Scientist: The target is a DUF3221 domain-containing protein from Bacillaceae, and the binder is a nanobody.

Target: MNKLLYLLVFVILISGCNTNGGSYQAILIYNNDRFILKGYDDKNEYTIDKEIGIVANKVNPNVMPNIHLWSNYLDKGTELFSSKEDSSVILVKRNDQIEVFLKESSD

Starting design: QLQLVESGGGLVQPGGSLRLSCEASGFTFSDSAMKWYRQAPGKQRELVAFISHNGVPFYADSVKGRFTISRDNAKNTVYLQMNSLRPEDTAIYYCAKRVIRGSWFTDYWGKGTPVTVSS

A model of the two together, with the target as the first chain:
């Protein structure tokens, strides 16, 4: 009884301590594909090509989005761009930097 | 020379429908996203709808479920079907194309087509 209660309290405290550790990566849904945040394009590998969409809804970071143009990271209204170099990425302009989202492999 | 020519605006009663058209020239239309903006008197311009080069739409919350954007690449034309119109939809409606100049983004605007929704 006391060990089970202690274990239950321990689990609750650990969960509470990870309030900023979301269950999911930063995700964007485009069509039926998940695109995962890779970070900034620090090496200038990508050139913006076409505007391909606008984020329609932002969900909680703890939620796995599953609807086209939903993200658990990008704000509603965020503009989405293709890359001239790589069709498997989506680019987002953040101030003077480019954030790169990479298409998740189905394998 | 880049040109955007809007048409189809007019006077309509609340609950009515209008279809706006924007005929484009001077660029490769099939490669471009197209936008509809509106501006009511004394207000800032607001994005109403967007359609990507391959037909992916976006709508402002105020028009979702009532407005439909579409494109016809053979006619270089983008449309805005406006249903269930309300007095607050009264505005000049502008067609726009994104222009990218290096890291700088802006929109080129047509002259607009006025829409008045009045009982």
């Amino acid at each position: 009884m006391n060990k089970l209660l202690y274990l239950l309290v321990f689990v609750i405290l650990i969960s509470g301590c990870n309030t900023n550790g979301g269950s999911y990566q930063a995700i964007l849904i485009y069509n039926n594909d998940r695109f995962i945040l890779k970070g900034y394009d620090d090496k200038n590998e990508y050139t913006i090509d076409k505007e391909i969409g606008i984020v329609a809804n932002k969900v909680n970071p703890n939620v796995m989005p599953n609807i086209h143009l939903w993200s658990n990271y990008l704000d509603k209204g965020t503009e989405l761009f293709s890359s001239k170099e790589d069709s498997s990425v989506i680019l987002v302009k953040r101030n003077d930097q480019i954030e790169v989202f990479l298409k998740e492999s189905s394998d | 020379q880049l040109q955007l020519v809007e048409s189809g605006g007019g006077l309509v009663q609340p609950g009515g429908s209008l279809r706006l058209s924007c005929e484009a020239s001077g660029f490769t239309f099939s490669d471009s996203a197209m936008k509809w903006y509106r501006q009511a008197p004394g207000k800032q311009r607001e994005l109403v709808a967007f359609i990507s080069h391959n037909g992916v739409p976006f709508y402002a919350d105020s028009v979702k479920g009532r407005f439909t954007i579409s494109r016809d690449n053979a006619k270089n034309t983008v449309y805005l079907q406006m249903n269930s119109l309300r007095p607050e939809d009264t505005a000049i409606y502008y067609c726009a194309k994104r222009v990218i100049r290096g890291s700088w983004f802006t929109d080129y605007w047509g002259k607009g087509t006025p829409v008045t929704v009045s009982s």

Numbering each chain sequentially, without an antibody scheme, how does the binder sit?

Colleague: The structures and binding outcomes here all come from prediction, with nothing measured. Binder F50, in CDR2, lies across the target strand from E51 to I54, flanked by binder A33, S52 and F58. Binder K35 forms salt bridges with target E51 and E79, binder R98 with target E79, and binder D61 with target K76. Binder D31 and H53 meet target K50, while CDR3 covers target I48, F81 and K93. This design is the incumbent until a mutant beats it.

Scientist: How does F50L+F58H, in CDR2, fare?

Colleague: It underperforms in silico. The phenylalanines cover target E51 through I54 and A56, and without them the binder has no reliable placement. Lost nonpolar coverage is a plausible cause, but neither swap is isolated.

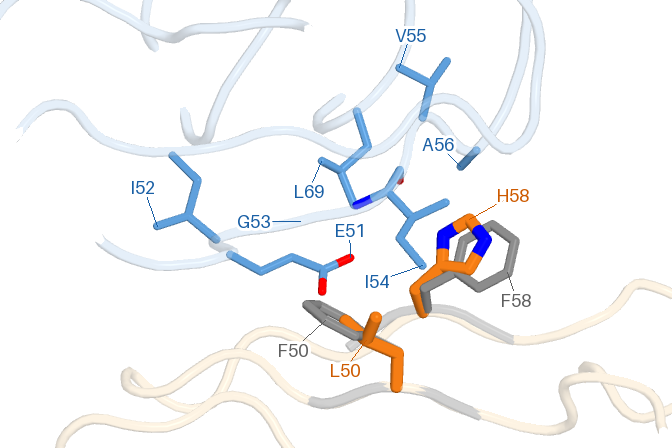
F50L+F58H overlaid on the incumbent's pose near target E51 through A56, with old side chains gray, new ones orange and target residues blue. These views use one predicted model apiece and draw its polar contacts as dashes; a bond that most other predictions lack is treated as absent in the text.

Scientist: What about A33K, in CDR1?

Colleague: That comes out behind in the prediction. Alanine rests against target E51, and the mutant's docking is uncertain. Lysine could complement that acid, but probably lacks room here.

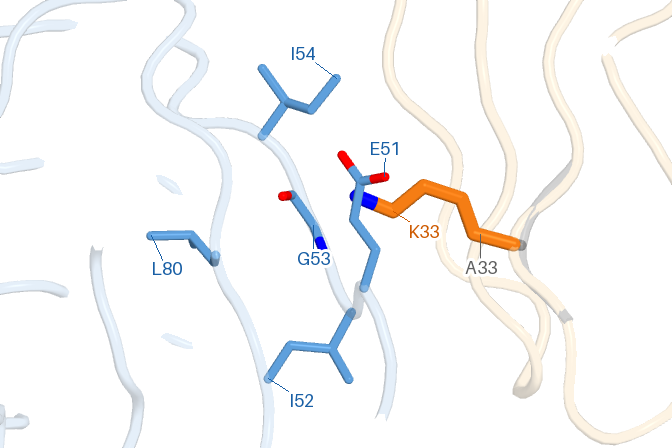
A33K overlaid on the incumbent's pose, with target E51 through I54 and L80.

Scientist: And F50I?

Colleague: It is expected to be a weaker binder. Phenylalanine spans target E51 through I54, whereas isoleucine yields no convincing arrangement. A flat ring may suit the backbone exposed at target G53 better than a branched chain.

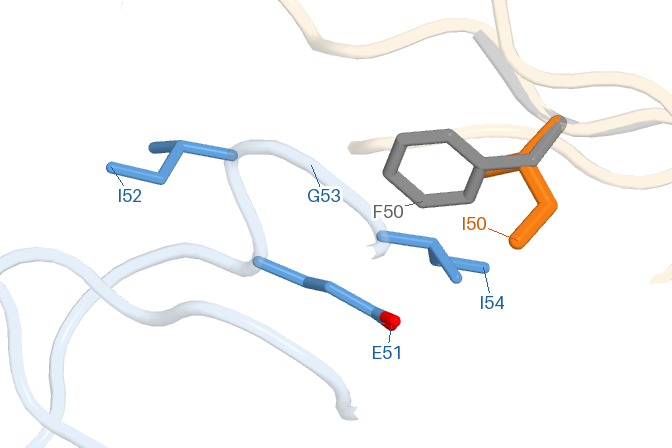
F50I superimposed on the incumbent's pose beside target E51 through I54.

Scientist: What does F58Y+R98Q do, across CDR2 and CDR3?

Colleague: The pair underperforms in silico. It adds a hydroxyl to the ring facing target I54 and A56 and removes a charge paired with target E79. The complex is too uncertain to describe, and either swap could be responsible.

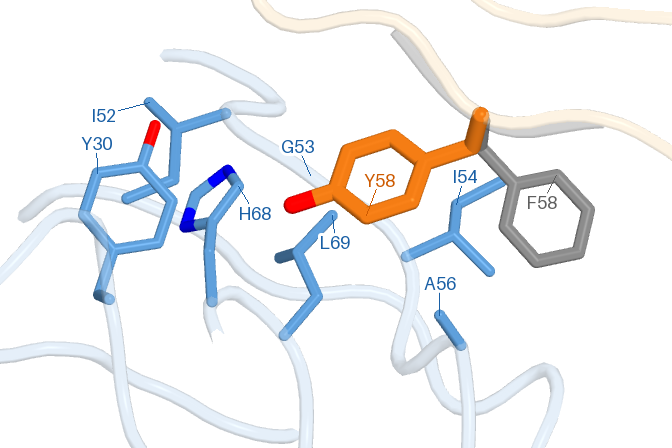
F58Y overlaid on the incumbent's pose near target I54, A56, H68 and L69.

Scientist: How about V56L+F58T, both in CDR2?

Colleague: The prediction is about level, so the incumbent stays. Binder V56 leans on target H68, while its replacement only grazes target N31. Threonine brushes target I54 and L69, where phenylalanine covers I54 and A56. These lighter contacts don't explain the tie.

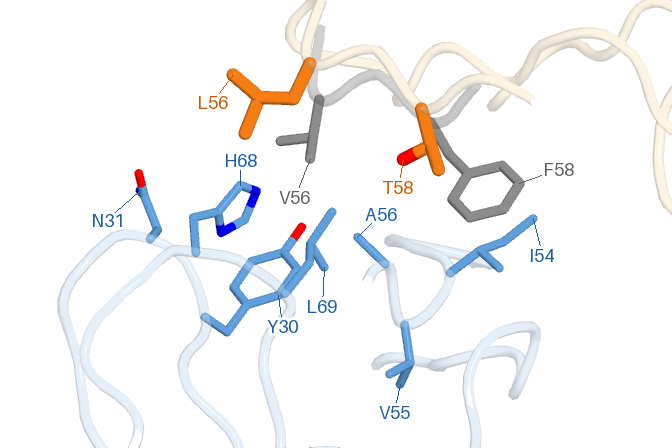
V56L+F58T with target N31, I54, A56, H68 and L69.

Scientist: What happens with F50K?

Colleague: It comes out behind in the prediction, with no dependable binding geometry. A flexible, charged chain presumably cannot replace the ring's broad contact with the target strand, even with target E51 nearby.

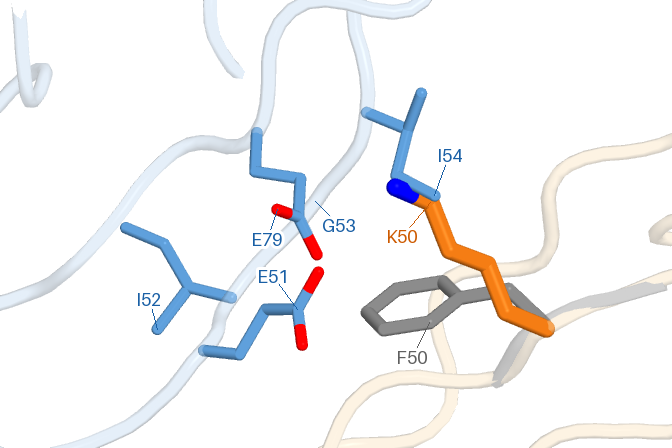
F50K placed on the incumbent's pose beside target E51 through I54 and E79.

Scientist: And S52R, in CDR2?

Colleague: Weaker binding is expected. The small serine fits against target I52, and the arginine mutant cannot be placed reliably. Crowding is a reasonable guess.

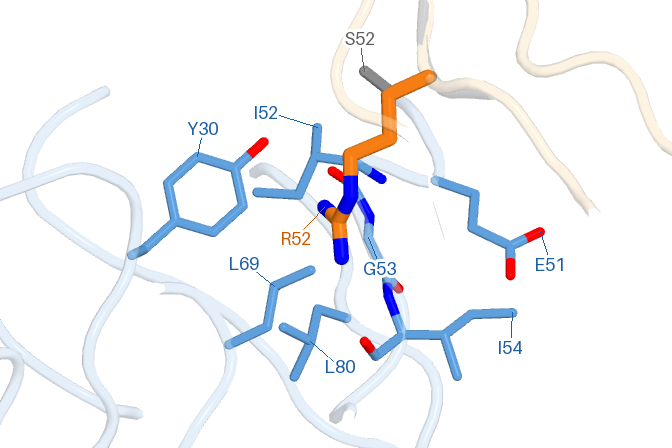
S52R overlaid on the incumbent's pose near target Y30 and E51 through I54.

Scientist: Where does K35I, in CDR1, land?

Colleague: Behind the incumbent in the prediction. Isoleucine cannot reproduce lysine's salt bridges to target E51 and E79, and no clear docking emerges. Those acids probably need a positive partner here.

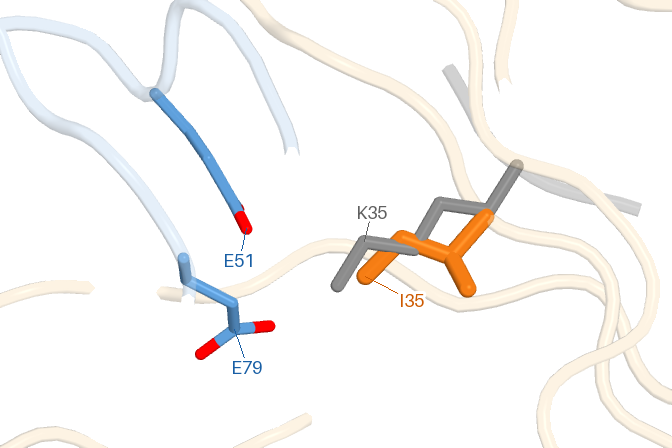
K35I with target E51 and E79.

Scientist: What about T28P, in the same loop?

Colleague: It roughly ties in silico and isn't kept. Neither residue contacts the target consistently, and the loop apparently tolerates proline's rigidity.

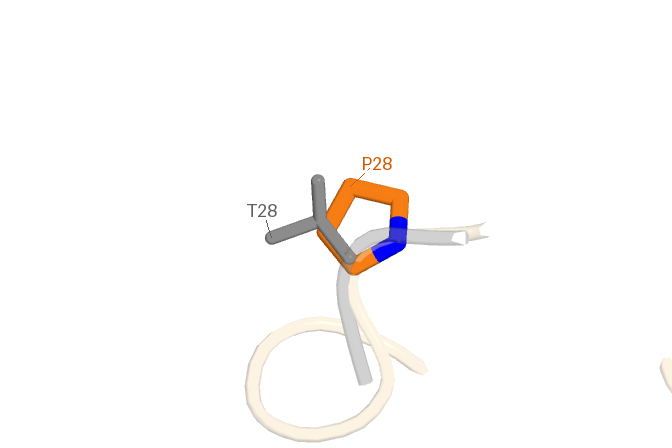
T28P, with no target residue close enough to draw.

Scientist: How does F50H do?

Colleague: It underperforms in silico. The seating over target E51 through I54 becomes uncertain. Histidine is flat but smaller and more polar, suggesting that a ring alone is insufficient.

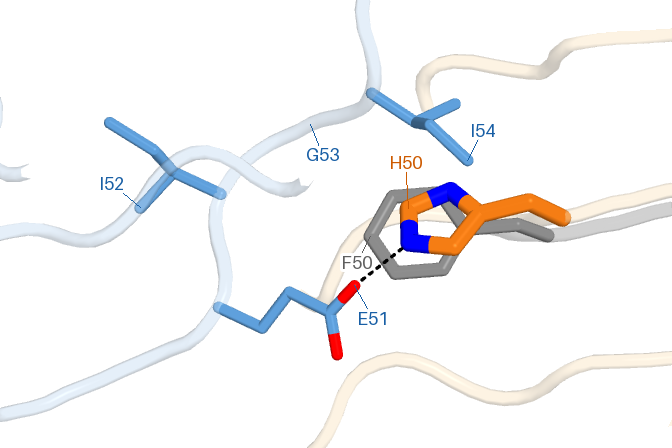
F50H beside target E51 through I54.

Scientist: And F50I+V56N?

Colleague: The prediction puts it behind. The swaps alter residues touching the target strand and target H68, leaving no trustworthy pose. F50I already loses alone, and asparagine doesn't rescue it.

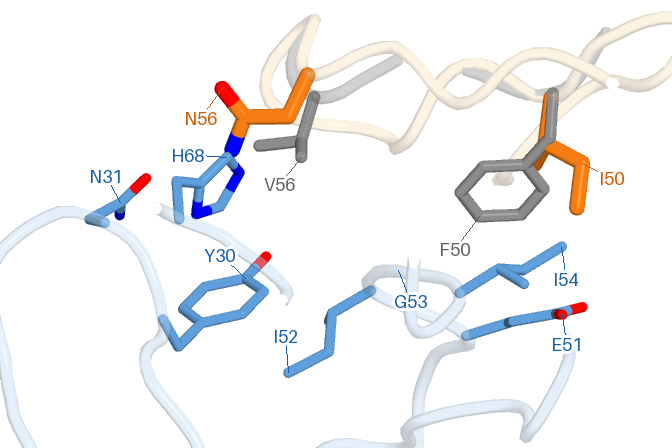
F50I+V56N overlaid on the incumbent's pose near target E51 through I54 and H68.

Scientist: What does P57T do, in CDR2?

Colleague: It outperforms the incumbent by a wide margin in silico and replaces it. Both residues only skim target L69, so contacts don't explain the gain. Releasing proline's backbone constraint may help the neighboring residues settle.

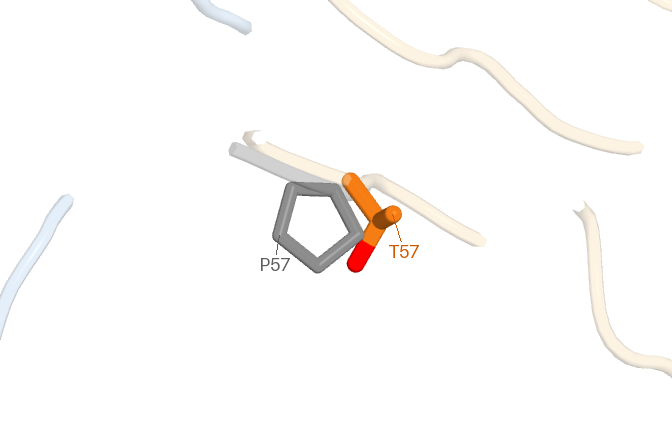
P57T, with no target residue near enough to show.

Scientist: With that in place, how about D107T, in CDR3?

Colleague: It comes out ahead in the prediction, making P57T+D107T the incumbent. Neither residue has a persistent target contact. Removing a negative charge might help against an acidic site, but that is conjecture.

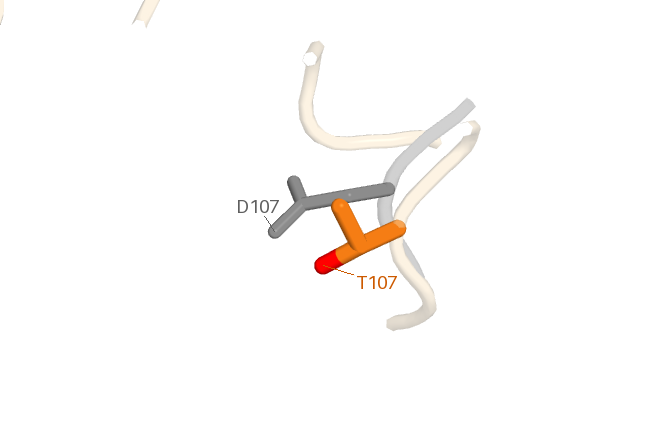
D107T, with no target residue within drawing range.

Scientist: And F58L?

Colleague: This mutant is expected to be a weaker binder. Leucine meets target I54 and A56 just as phenylalanine does, so the partners offer no explanation. Its shape may fit less well.

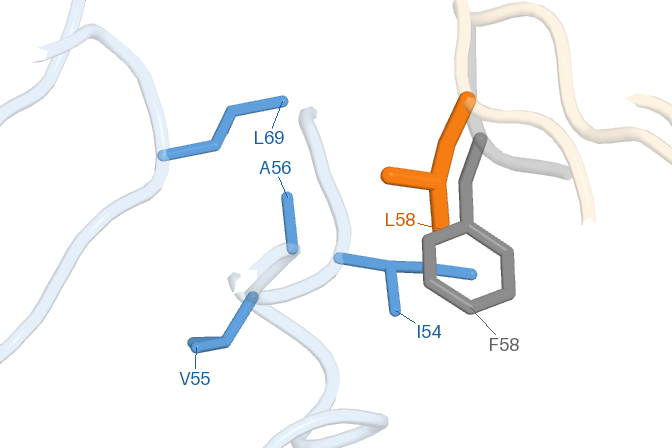
F58L with target I54, V55, A56 and L69.

Scientist: How does S52N compare?

Colleague: It underperforms in silico. Asparagine keeps serine's contact with target I52 and adds hydrogen bonds to that residue's backbone and to target Y30. Those bonds may not repay the cost of burying a larger polar group, consistent with the arginine result.

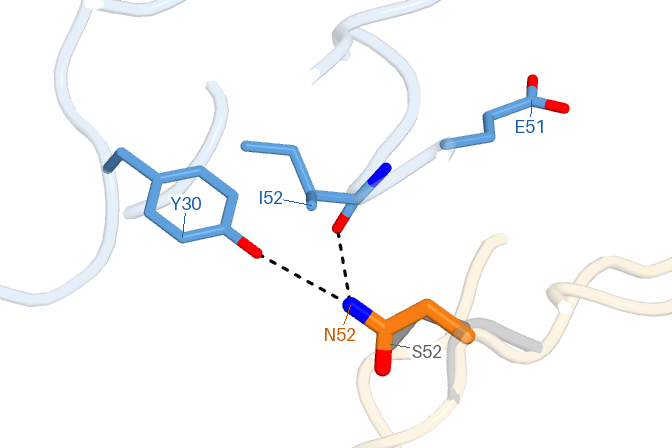
S52N beside target Y30, E51 and I52.

Scientist: What about K35Y?

Colleague: It comes out far behind in the prediction. The salt bridges to target E51 and E79 give way to a hydrogen bond with E79. Binder F50 also loses target I52, although binder F58 gains target G77. As with isoleucine, the missing charge probably matters, and tyrosine's bulk may shift the interface.

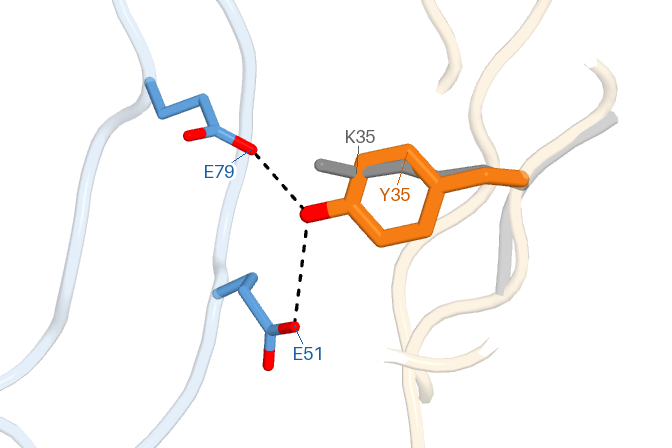
K35Y with target E51 and E79.

Scientist: And F58M+F105E, in CDR2 and CDR3?

Colleague: Predicted binding is about unchanged, and the incumbent stays. Methionine keeps target I54 and A56 and adds L69. Glutamate retains target K93 but gives up phenylalanine's contacts with I48 and F81. Elsewhere, binder K35 and L47 reach target I54, and binder I100 reaches target K93, which loses its hydrogen bond to binder S103. Gains and losses may cancel.

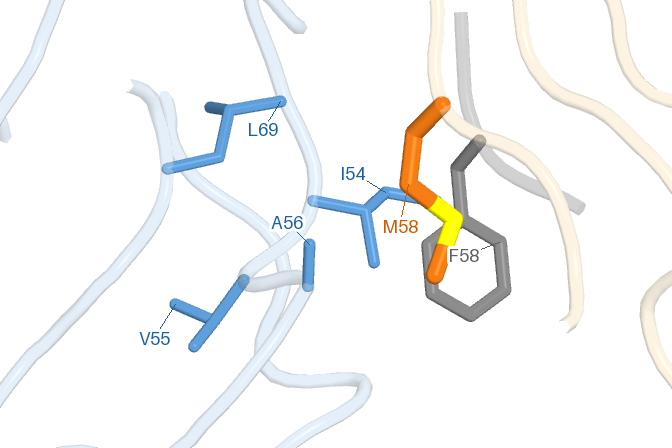
F58M near target I54, V55, A56 and L69.

Scientist: What happens with R98A?

Colleague: A weaker binder is expected. Alanine gives up the salt bridge to target E79 and only brushes target E51 and F81. Binder G102 gains a backbone hydrogen bond with target I48, binder F105 trades target I48 for E79, and binder L47 meets target I54. Binder S103 loses its bond to target K93. The rearrangement apparently cannot make up for the charge pair.

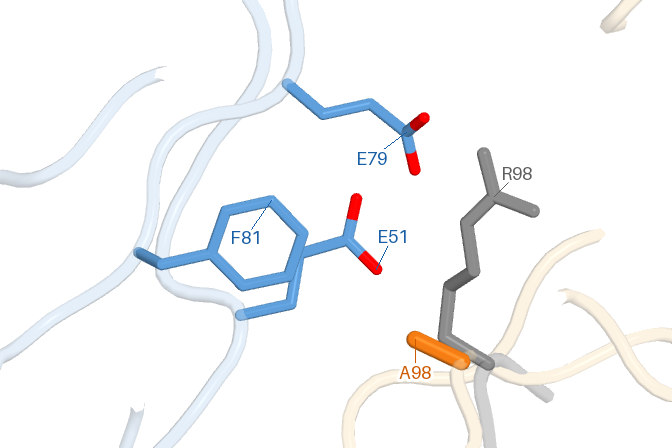
R98A with target E51, E79 and F81.

Scientist: How does S103L+F105L fare, in CDR3?

Colleague: It outperforms the incumbent in silico and is carried forward. Binder L103 keeps serine's backbone hydrogen bond to target K93 and adds nonpolar contact with target I98. Binder L105 holds target F81 and K93 but lets go of I48. The new contact may help, though neither swap can be credited alone.

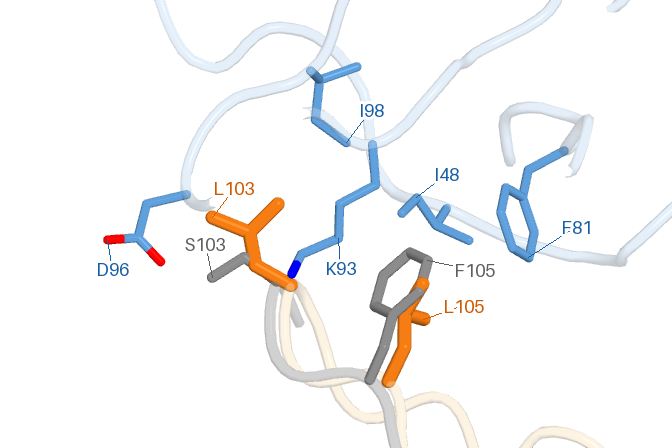
S103L+F105L with target I48, F81, K93, D96 and I98.

Scientist: Which design ranks highest overall?

Colleague: P57T+S103L+F105L+D107T, which comes out far ahead of the start in the prediction, with a confidently modelled interface.

Its sequence: QLQLVESGGGLVQPGGSLRLSCEASGFTFSDSAMKWYRQAPGKQRELVAFISHNGVTFYADSVKGRFTISRDNAKNTVYLQMNSLRPEDTAIYYCAKRVIRGLWLTTYWGKGTPVTVSS

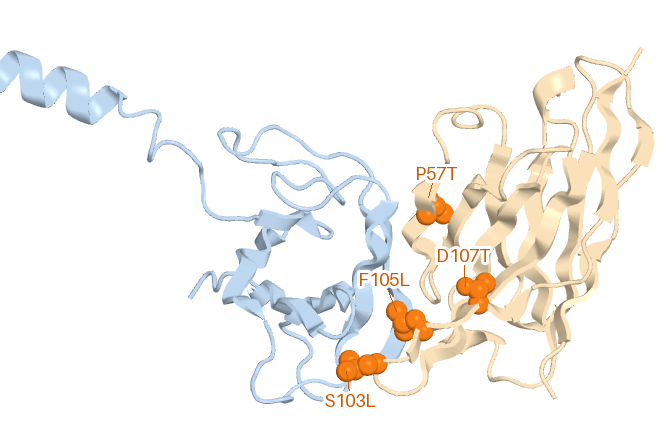
The final complex, with the target pale blue, the binder pale orange and side chains that differ from the start as orange spheres.

Scientist: So what does this target want from a binder?

Colleague: The predictions favor phenylalanine at binder position 50, across the target strand, and positive charges at binder 35 and 98, facing the patch formed by target E51 and E79. They prefer small side chains at binder 33 and 52, and threonine over proline at 57 and over aspartate at 107. Leucines at binder 103 and 105 are favored together, against target I98, F81 and K93. Binder 58 is less clear-cut: phenylalanine beats leucine, while methionine and threonine each tie alongside another swap.

They argue against replacing binder F50, neutralizing binder K35 or R98, or enlarging the small residues beside the strand, even when a swap offers extra hydrogen bonds.